# Nanobody mutations at the interface with a DUF930 protein

Target, a DUF930 domain-containing protein from Hyphomicrobiales: MPHISAAPATLLLALVALSAGGLTAAQARSADDQMMRLEPSERIEQVCNTRAMGEVQRGQKGMHPDELVAYAYRDPVVKGAKINAPGAAVRSGGTWYHMAYECETAHEGLDVTRFHYTLGAAIPTSEWGAHYLVGQ

Starting binder, a 120-residue nanobody: QVQLVESGGGMVQPGGSLRLSCAASGFLFFNRAMSWVRRAPGKGPEWVSDINGRGSETWYADSVKGRFTISRDNAKNTLYLQMNSLKPEDTALYYCARAVGRSIDGISHWGQGTQVTVSS

Co-folded model of the target and the binder:
Amino acid sequence: MPHISAAPATLLLALVALSAGGLTAAQARSADDQMMRLEPSERIEQVCNTRAMGEVQRGQKGMHPDELVAYAYRDPVVKGAKINAPGAAVRSGGTWYHMAYECETAHEGLDVTRFHYTLGAAIPTSEWGAHYLVGQ
Amino acid sequence: QVQLVESGGGMVQPGGSLRLSCAASGFLFFNRAMSWVRRAPGKGPEWVSDINGRGSETWYADSVKGRFTISRDNAKNTLYLQMNSLKPEDTALYYCARAVGRSIDGISHWGQGTQVTVSS
């Protein structure tokens, strides 16, 4: 069986999400360098997914998002520097919630300039497998 | 640009085995659920199998359960489908795709496909 150790790529996503306590300048440059290796549309998605979790935490009392699947129900659509993710899901406290977001970026997709979202209902556990949603 | 390139198809006799590969590039492979989808001659596409980004959960169509195994190597950005106990009805063009809701209707990123032919 293949042994999946996806730590390097998860680390890229985790560096952006887990760096709320501050990155060193060298760590920030390394994270930006890794993002610049992605195709532009994929880079925009990753940057916006990280922003989405932060916005849910700031805007929703008691929420502490730790994972987001932007394609759970529909693929996001990227046009230029904008992404629309109408079929996303976000996990907080061991529960997945429906989410839709729109995000605009600048500086080659590295910075978010506009962000809007709606948070929907909790997704029943019986539906998680069909949408690639994993429990804690 | 997102690219998915399948390989490993060929001709085998019934009961034989094949292993399909799909090389992925242009996106973060490790955090995308992936699918195998097939299209038999004269038929529409049929979902075969899904795997989540970590590779910790897999799902199969009833027609292949117990015979096919989906796997991934995230260090190599490669998706696999091990096909055992092949039957003539498994003859199809097999596609690698980025999974969306275990539904082929929402899939927007497909490979070119690799042909599998099972005949005596």

The site on the target included a helical patch around Glu42 and Gln46, a loop from Tyr71 to Asp75, and a second loop bearing Tyr132. The binder met it mainly through its three complementarity-determining regions (CDRs). Residues are numbered sequentially along each chain, not by an antibody scheme.

All structures and binding outcomes were computed, and none was checked by experiment. Each variant was made from and compared with the reference, the best design up to that point.

## CDR1 and its neighbors

A first look at Leu28 to Ile, Arg32 to Lys and Gly101 to Arg together predicted weaker binding. In the reference, Leu28 lay against target Leu38 and Gln46, Arg32 touched target Tyr71 and formed a salt bridge with target Asp75, and the Gly101 backbone hydrogen-bonded to target Tyr132. The variant could not be placed reliably on the target, so its new contacts were unknown.

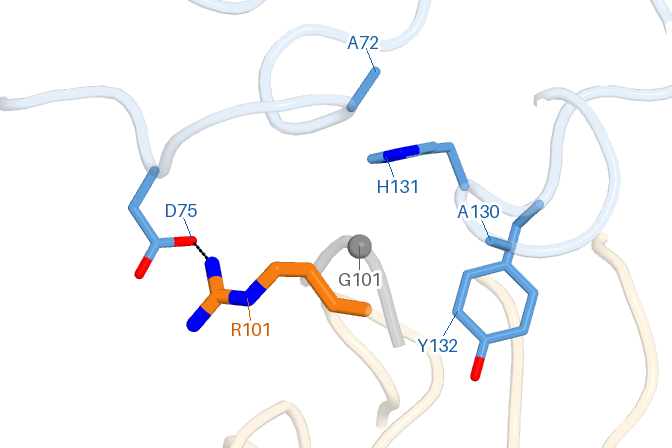
Gly101 to Arg near target Asp75, His131 and Tyr132, with the old residue in gray, the new side chain in orange and target residues in blue. In every panel, a dashed line is a polar contact in that particular model; the discussion ignores those that don't recur across predictions.

With Leu28 to Ile alone, the complex was predicted to be far less stable. No dependable structure emerged. Isoleucine is as hydrophobic as leucine but branches closer to the backbone, so the fit against target Leu38 and Gln46 may have depended on shape.

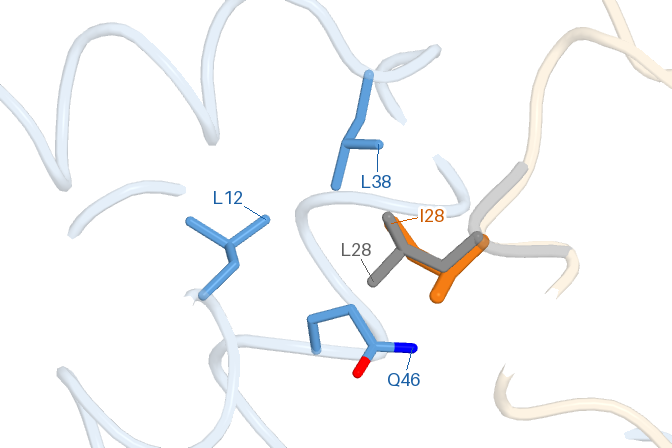
Leu28 to Ile, laid onto the reference pose, near target Leu12, Leu38 and Gln46.

Following Arg32 to Lys alone, the modeled complex showed greatly impaired binding. The pose was uncertain, but keeping the positive charge was evidently not enough. Arginine's flat guanidinium group can rest against a ring while bonding to a carboxylate, which probably suited target Tyr71 and Asp75 better than lysine's amine did.

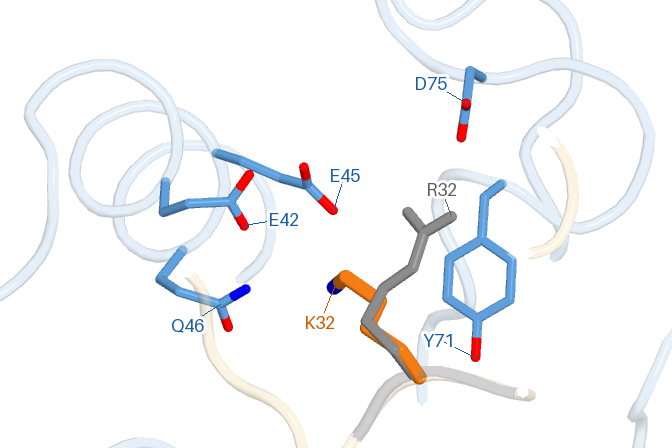
Arg32 to Lys, laid onto the reference pose, with target Glu42, Glu45, Tyr71 and Asp75.

Against the reference, Gly26 to Asp, Leu28 to Gly and Arg98 to Thr lost heavily on predicted binding. No clear arrangement was found, and any of the mutations could have contributed. Gly28 lacked a side chain to meet target Leu38, Thr98 could not keep the salt bridge to target Glu42, and Asp26 put a negative charge where glycine had grazed target Glu39 and Glu42.

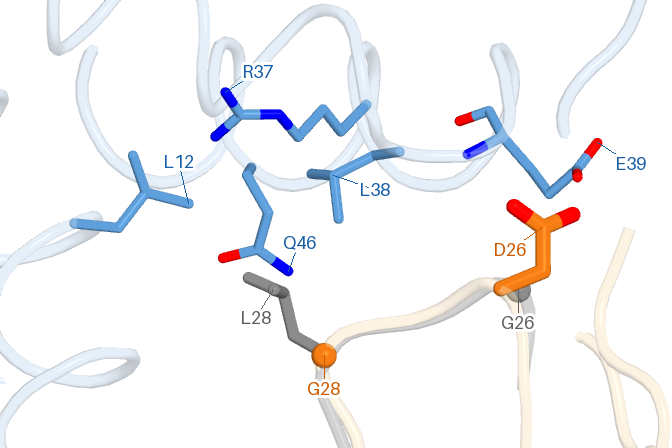
Leu28 to Gly and Gly26 to Asp, laid onto the reference pose, near target Leu38, Glu39 and Gln46.

The computed outcome of Ala33 to Val, Asp50 to Ile and Arg98 to Lys was a strongly destabilized complex. Binder Ala33 and Asp50 had both contacted target Tyr132, with Asp50 hydrogen-bonding to it. The branched replacements may have crowded that ring and left its hydroxyl unpaired, or Lys98 may have paired less well with target Glu42. Without a reliable structure, these possibilities remained open.

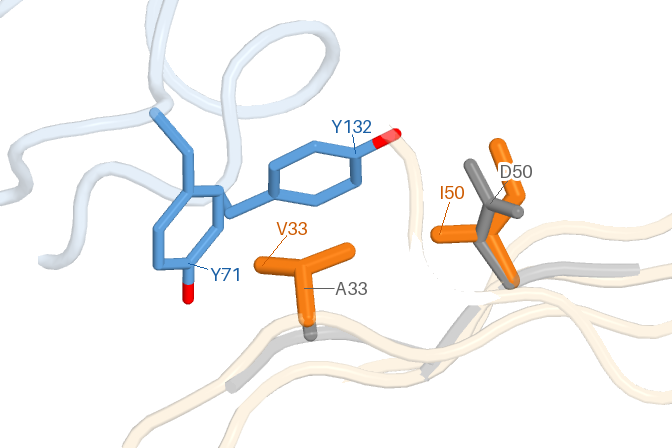
Ala33 to Val and Asp50 to Ile, laid onto the reference pose, beside target Tyr71 and Tyr132.

## Positions in and around the contact surface

Ile104 to Leu was modeled next and appeared to leave binding about the same. Neither side chain made lasting contact with the target, which may explain why branching mattered little at this CDR3 position. The mutation was not kept.

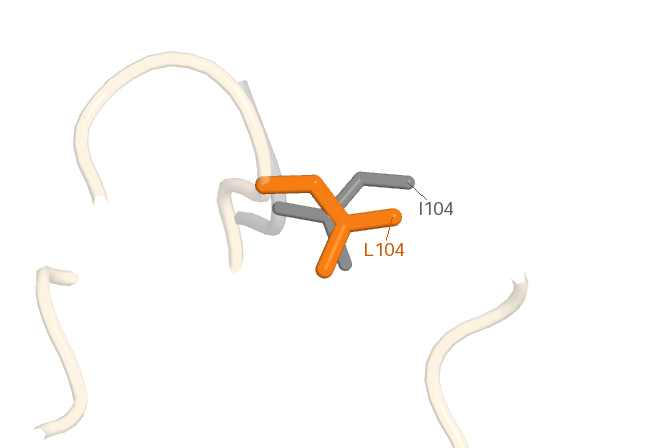
Ile104 to Leu, with no target residue close enough to be drawn.

An assessment of Phe27 to Met, Leu28 to Ile and Arg54 to His predicted much weaker binding. Binder Phe27 had rested against target Glu42, while Arg54 had no consistent partner. The variant's placement was unresolved, and because Ile28 had been damaging alone, it revealed little about the other two mutations.

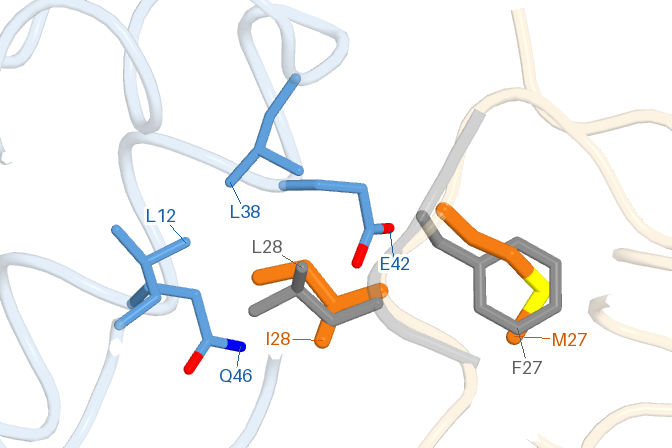
Leu28 to Ile and Phe27 to Met, laid onto the reference pose, near target Leu38, Glu42 and Gln46.

Once the binder acquired Gly26 to Asn, Asn52 to Gln and Gly101 to Arg, the complex was predicted to be more stable. Asn26 made backbone hydrogen bonds to target Glu39 and Ser41, and the longer Gln52 settled against target Val134, which asparagine had only brushed. Arg101 contacted target His131 in place of glycine's backbone bond to target Tyr132.

The binder also shifted. Its Leu28 reached target Glu42 and Glu45 and its Asn77 bonded to target Glu42, while its Gln1, Val2 and Phe27 lost contacts in that area. The longer side chains may have improved the fit, although no single mutation could be credited. All three were carried forward in the new reference.

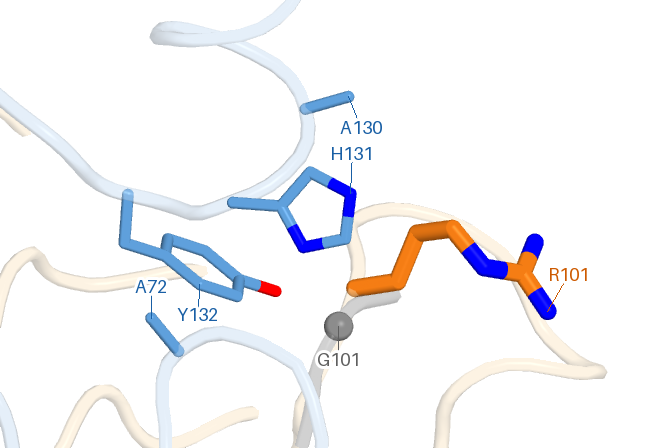
Gly101 to Arg near target Ala72, Ala130, His131 and Tyr132.

## CDR3 and the target loops

Following Ser108 to Ile, predicted binding was severely impaired. The serine had hydrogen-bonded to target Asp75, which an isoleucine side chain cannot do. The variant had no trustworthy pose, but a bulky nonpolar group beside that carboxylate was a plausible cause.

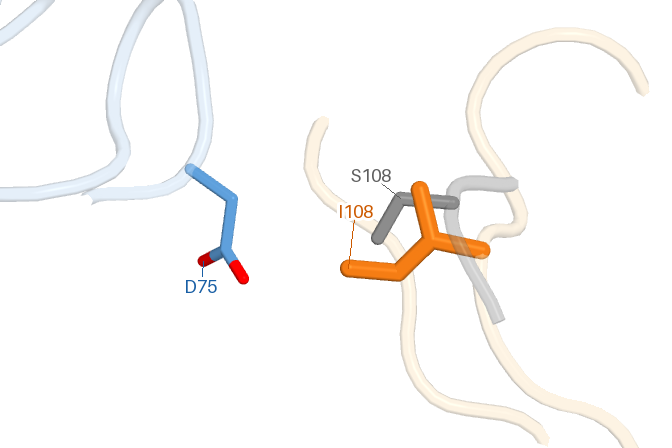
Ser108 to Ile beside target Asp75.

Compared with the reference, Arg102 to Ile fell far behind on predicted binding. Arg102 had lain against target Ala130 and Tyr132 and shared a backbone-to-backbone hydrogen bond with that alanine. The new contacts could not be established, but a shorter, branched side chain may have disturbed both the packing and the backbone's approach.

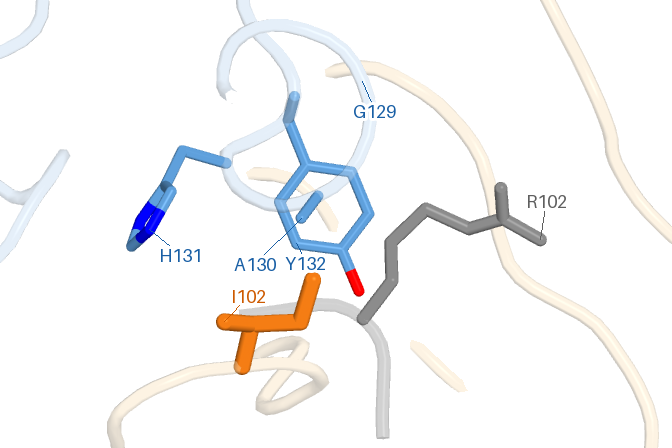
Arg102 to Ile, laid onto the reference pose, beside target Gly129, Ala130, His131 and Tyr132.

The computed result of Phe29 to His, Gly53 to Trp and Val100 to Met was a large loss of complex stability. Of the original residues, only Val100 had made substantial contact, against target Tyr73. Phe29 had skimmed target Glu42, and Gly53 had no regular partner. Added bulk or altered loop shape may have been responsible, but the variant gave no reliable contacts to explain the loss.

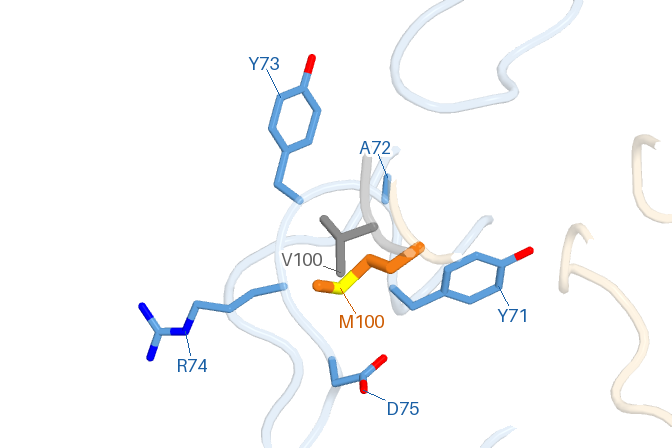
Val100 to Met beside the target loop from Tyr71 to Asp75.

Val100 to Asn was modeled alone and appeared to enhance binding greatly. Where valine had touched target Tyr73, asparagine lay against target Tyr71 and hydrogen-bonded to target Asp75. A compact amide probably suited this partly acidic loop better than a hydrocarbon side chain.

The pose shifted again, so some of the benefit may have been indirect. Binder Leu28 returned from target Glu42 and Glu45 to target Leu38 and Gln46, binder Arg32 gained a salt bridge to target Glu42, and binder Asn26 lost its bond to target Ser41. This variant became the reference.

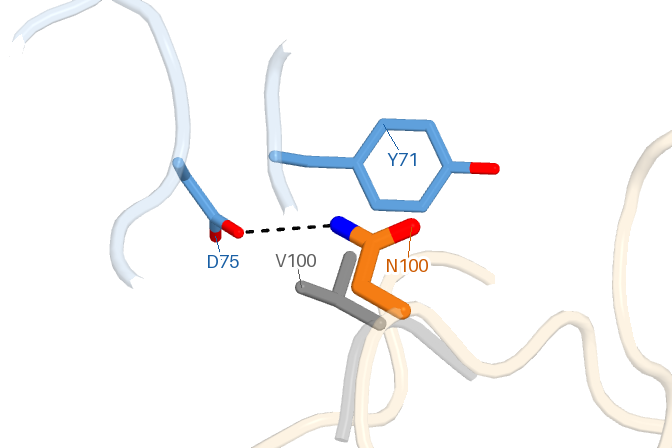
Val100 to Asn, with the earlier binder laid onto the new pose, beside target Tyr71 and Asp75.

## Polar side chains across the CDRs

A check of Gln52 to Ala predicted weaker binding. In the reference, Gln52 hydrogen-bonded to the backbone of target Tyr132 and touched target Val134. Alanine kept neither contact, suggesting that glutamine's reach and amide were useful here.

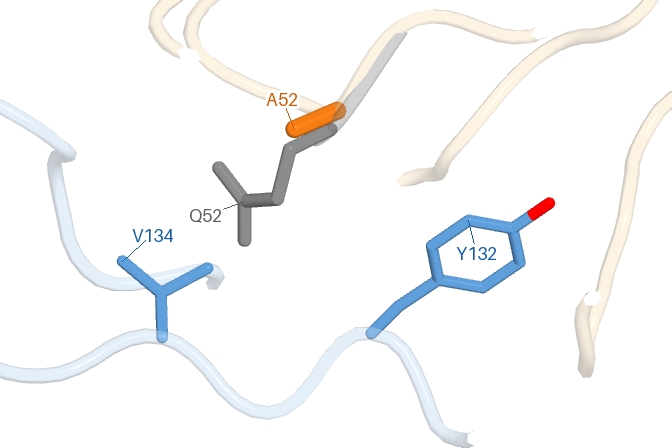
Gln52 to Ala near target Tyr132 and Val134.

With Ser35 to Gly, Arg54 to Leu and Arg101 to Leu, the complex was expected to be far less stable. By this stage, Arg54 formed a salt bridge with target Glu67. Arg101 had moved to the target's Tyr71 loop, where it bonded to the Tyr71 backbone, lay along Ala72 and Tyr73, and paired with Asp75. Ser35 had only marginal contact with target Tyr132. Loss of the arginines' polar contacts was therefore a likely cause, although the variant could not be positioned with confidence and the mutations were not separated.

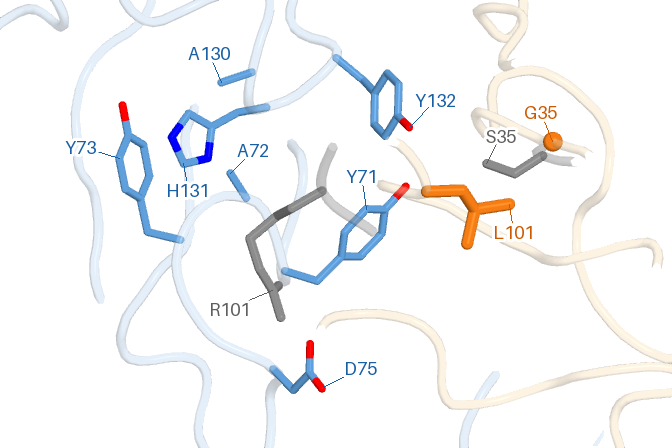
Arg101 to Leu and Ser35 to Gly, laid onto the reference pose, near target Tyr71, Tyr73, Asp75 and Tyr132.

Following Asn26 to Gly, Gln52 to Asn and Arg54 to Lys, the modeled complex showed much poorer binding. Gly26 made a backbone hydrogen bond to target Glu42, which Asn26 had scarcely reached. Asn52 still touched target Val134 but lost the bond to target Tyr132, and Lys54 kept the salt bridge to target Glu67 while sitting near the like charge of target Arg91.

The binder also moved, separating its Leu28 from target Leu38 and its Arg32 from target Glu42 and Glu45. New contacts from binder Phe27 and Leu28 in that acidic patch apparently did not compensate.

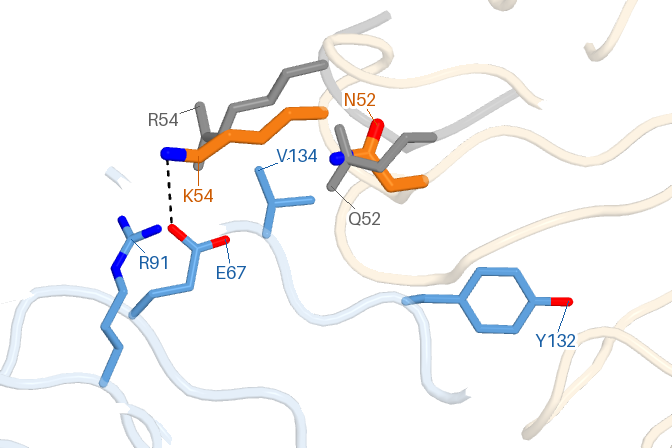
Arg54 to Lys and Gln52 to Asn near target Glu67, Arg91, Tyr132 and Val134.

Against the reference, Arg32 to Leu lost by a wide margin on predicted binding. Arg32 had formed salt bridges with target Glu42 and Glu45 while resting against target Tyr71. No credible pose was obtained, but leucine cannot pair with either acid. Taken with the earlier lysine variant, this suggested a need for arginine's geometry as well as its charge.

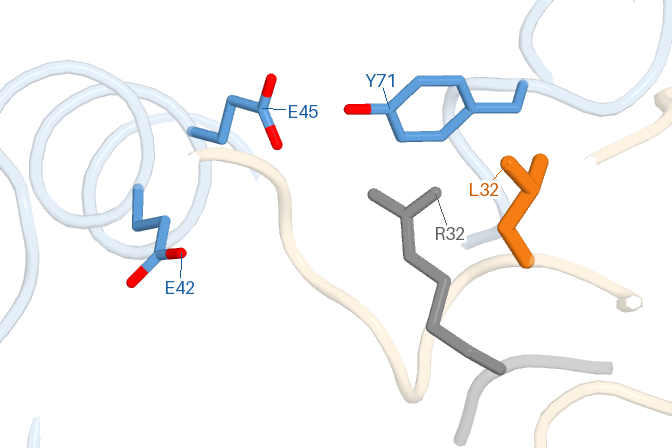
Arg32 to Leu near target Glu42, Glu45 and Tyr71.

## The interface as a whole

The best design carried Gly26 to Asn, Asn52 to Gln, Val100 to Asn and Gly101 to Arg. It was predicted to bind far better than the starting nanobody, with moderate confidence in the modeled interface.

Final sequence: QVQLVESGGGMVQPGGSLRLSCAASNFLFFNRAMSWVRRAPGKGPEWVSDIQGRGSETWYADSVKGRFTISRDNAKNTLYLQMNSLKPEDTALYYCARANRRSIDGISHWGQGTQVTVSS

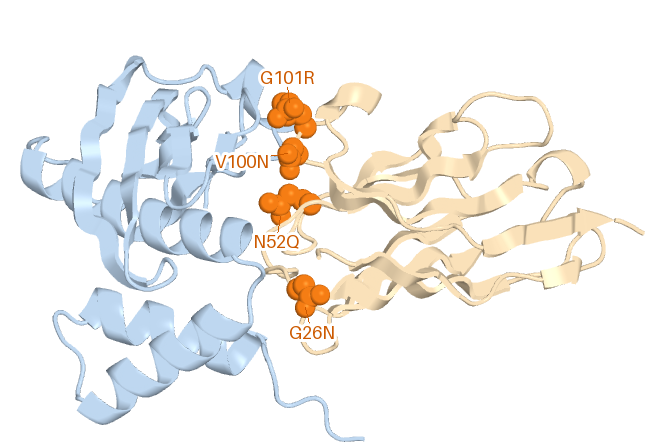
The final complex, with the target in pale blue, the binder in pale orange and the side chains that differ from the start as orange spheres.

At the target's acidic helical patch, the predictions favored arginine at binder position 32, reaching target Glu42, Glu45 and Tyr71, and leucine at 28, fitted against target Leu38 and Gln46. At the loop bearing target Asp75, they favored a compact hydrogen-bond donor, asparagine, at 100. Around target Tyr132, they favored the reach of glutamine at 52 and arginine at 102.

Binder Arg54, Arg98 and Arg101 supplied salt bridges to target Glu67, Glu42 and Asp75, respectively, while the binder's small Ala33 and polar Asp50 flanked target Tyr132. Support for these residues was less direct, because they were changed only in combinations.

The predictions argued against nonpolar replacements for binder Arg32, Gln52, Arg102 and Ser108, although the serine was tested in an earlier pose and its hydrogen bond was absent from the final one. They also argued against assuming that similar side chains are interchangeable at the interface: isoleucine at 28 and lysine at 32 each kept the general chemistry, yet each sharply reduced predicted binding.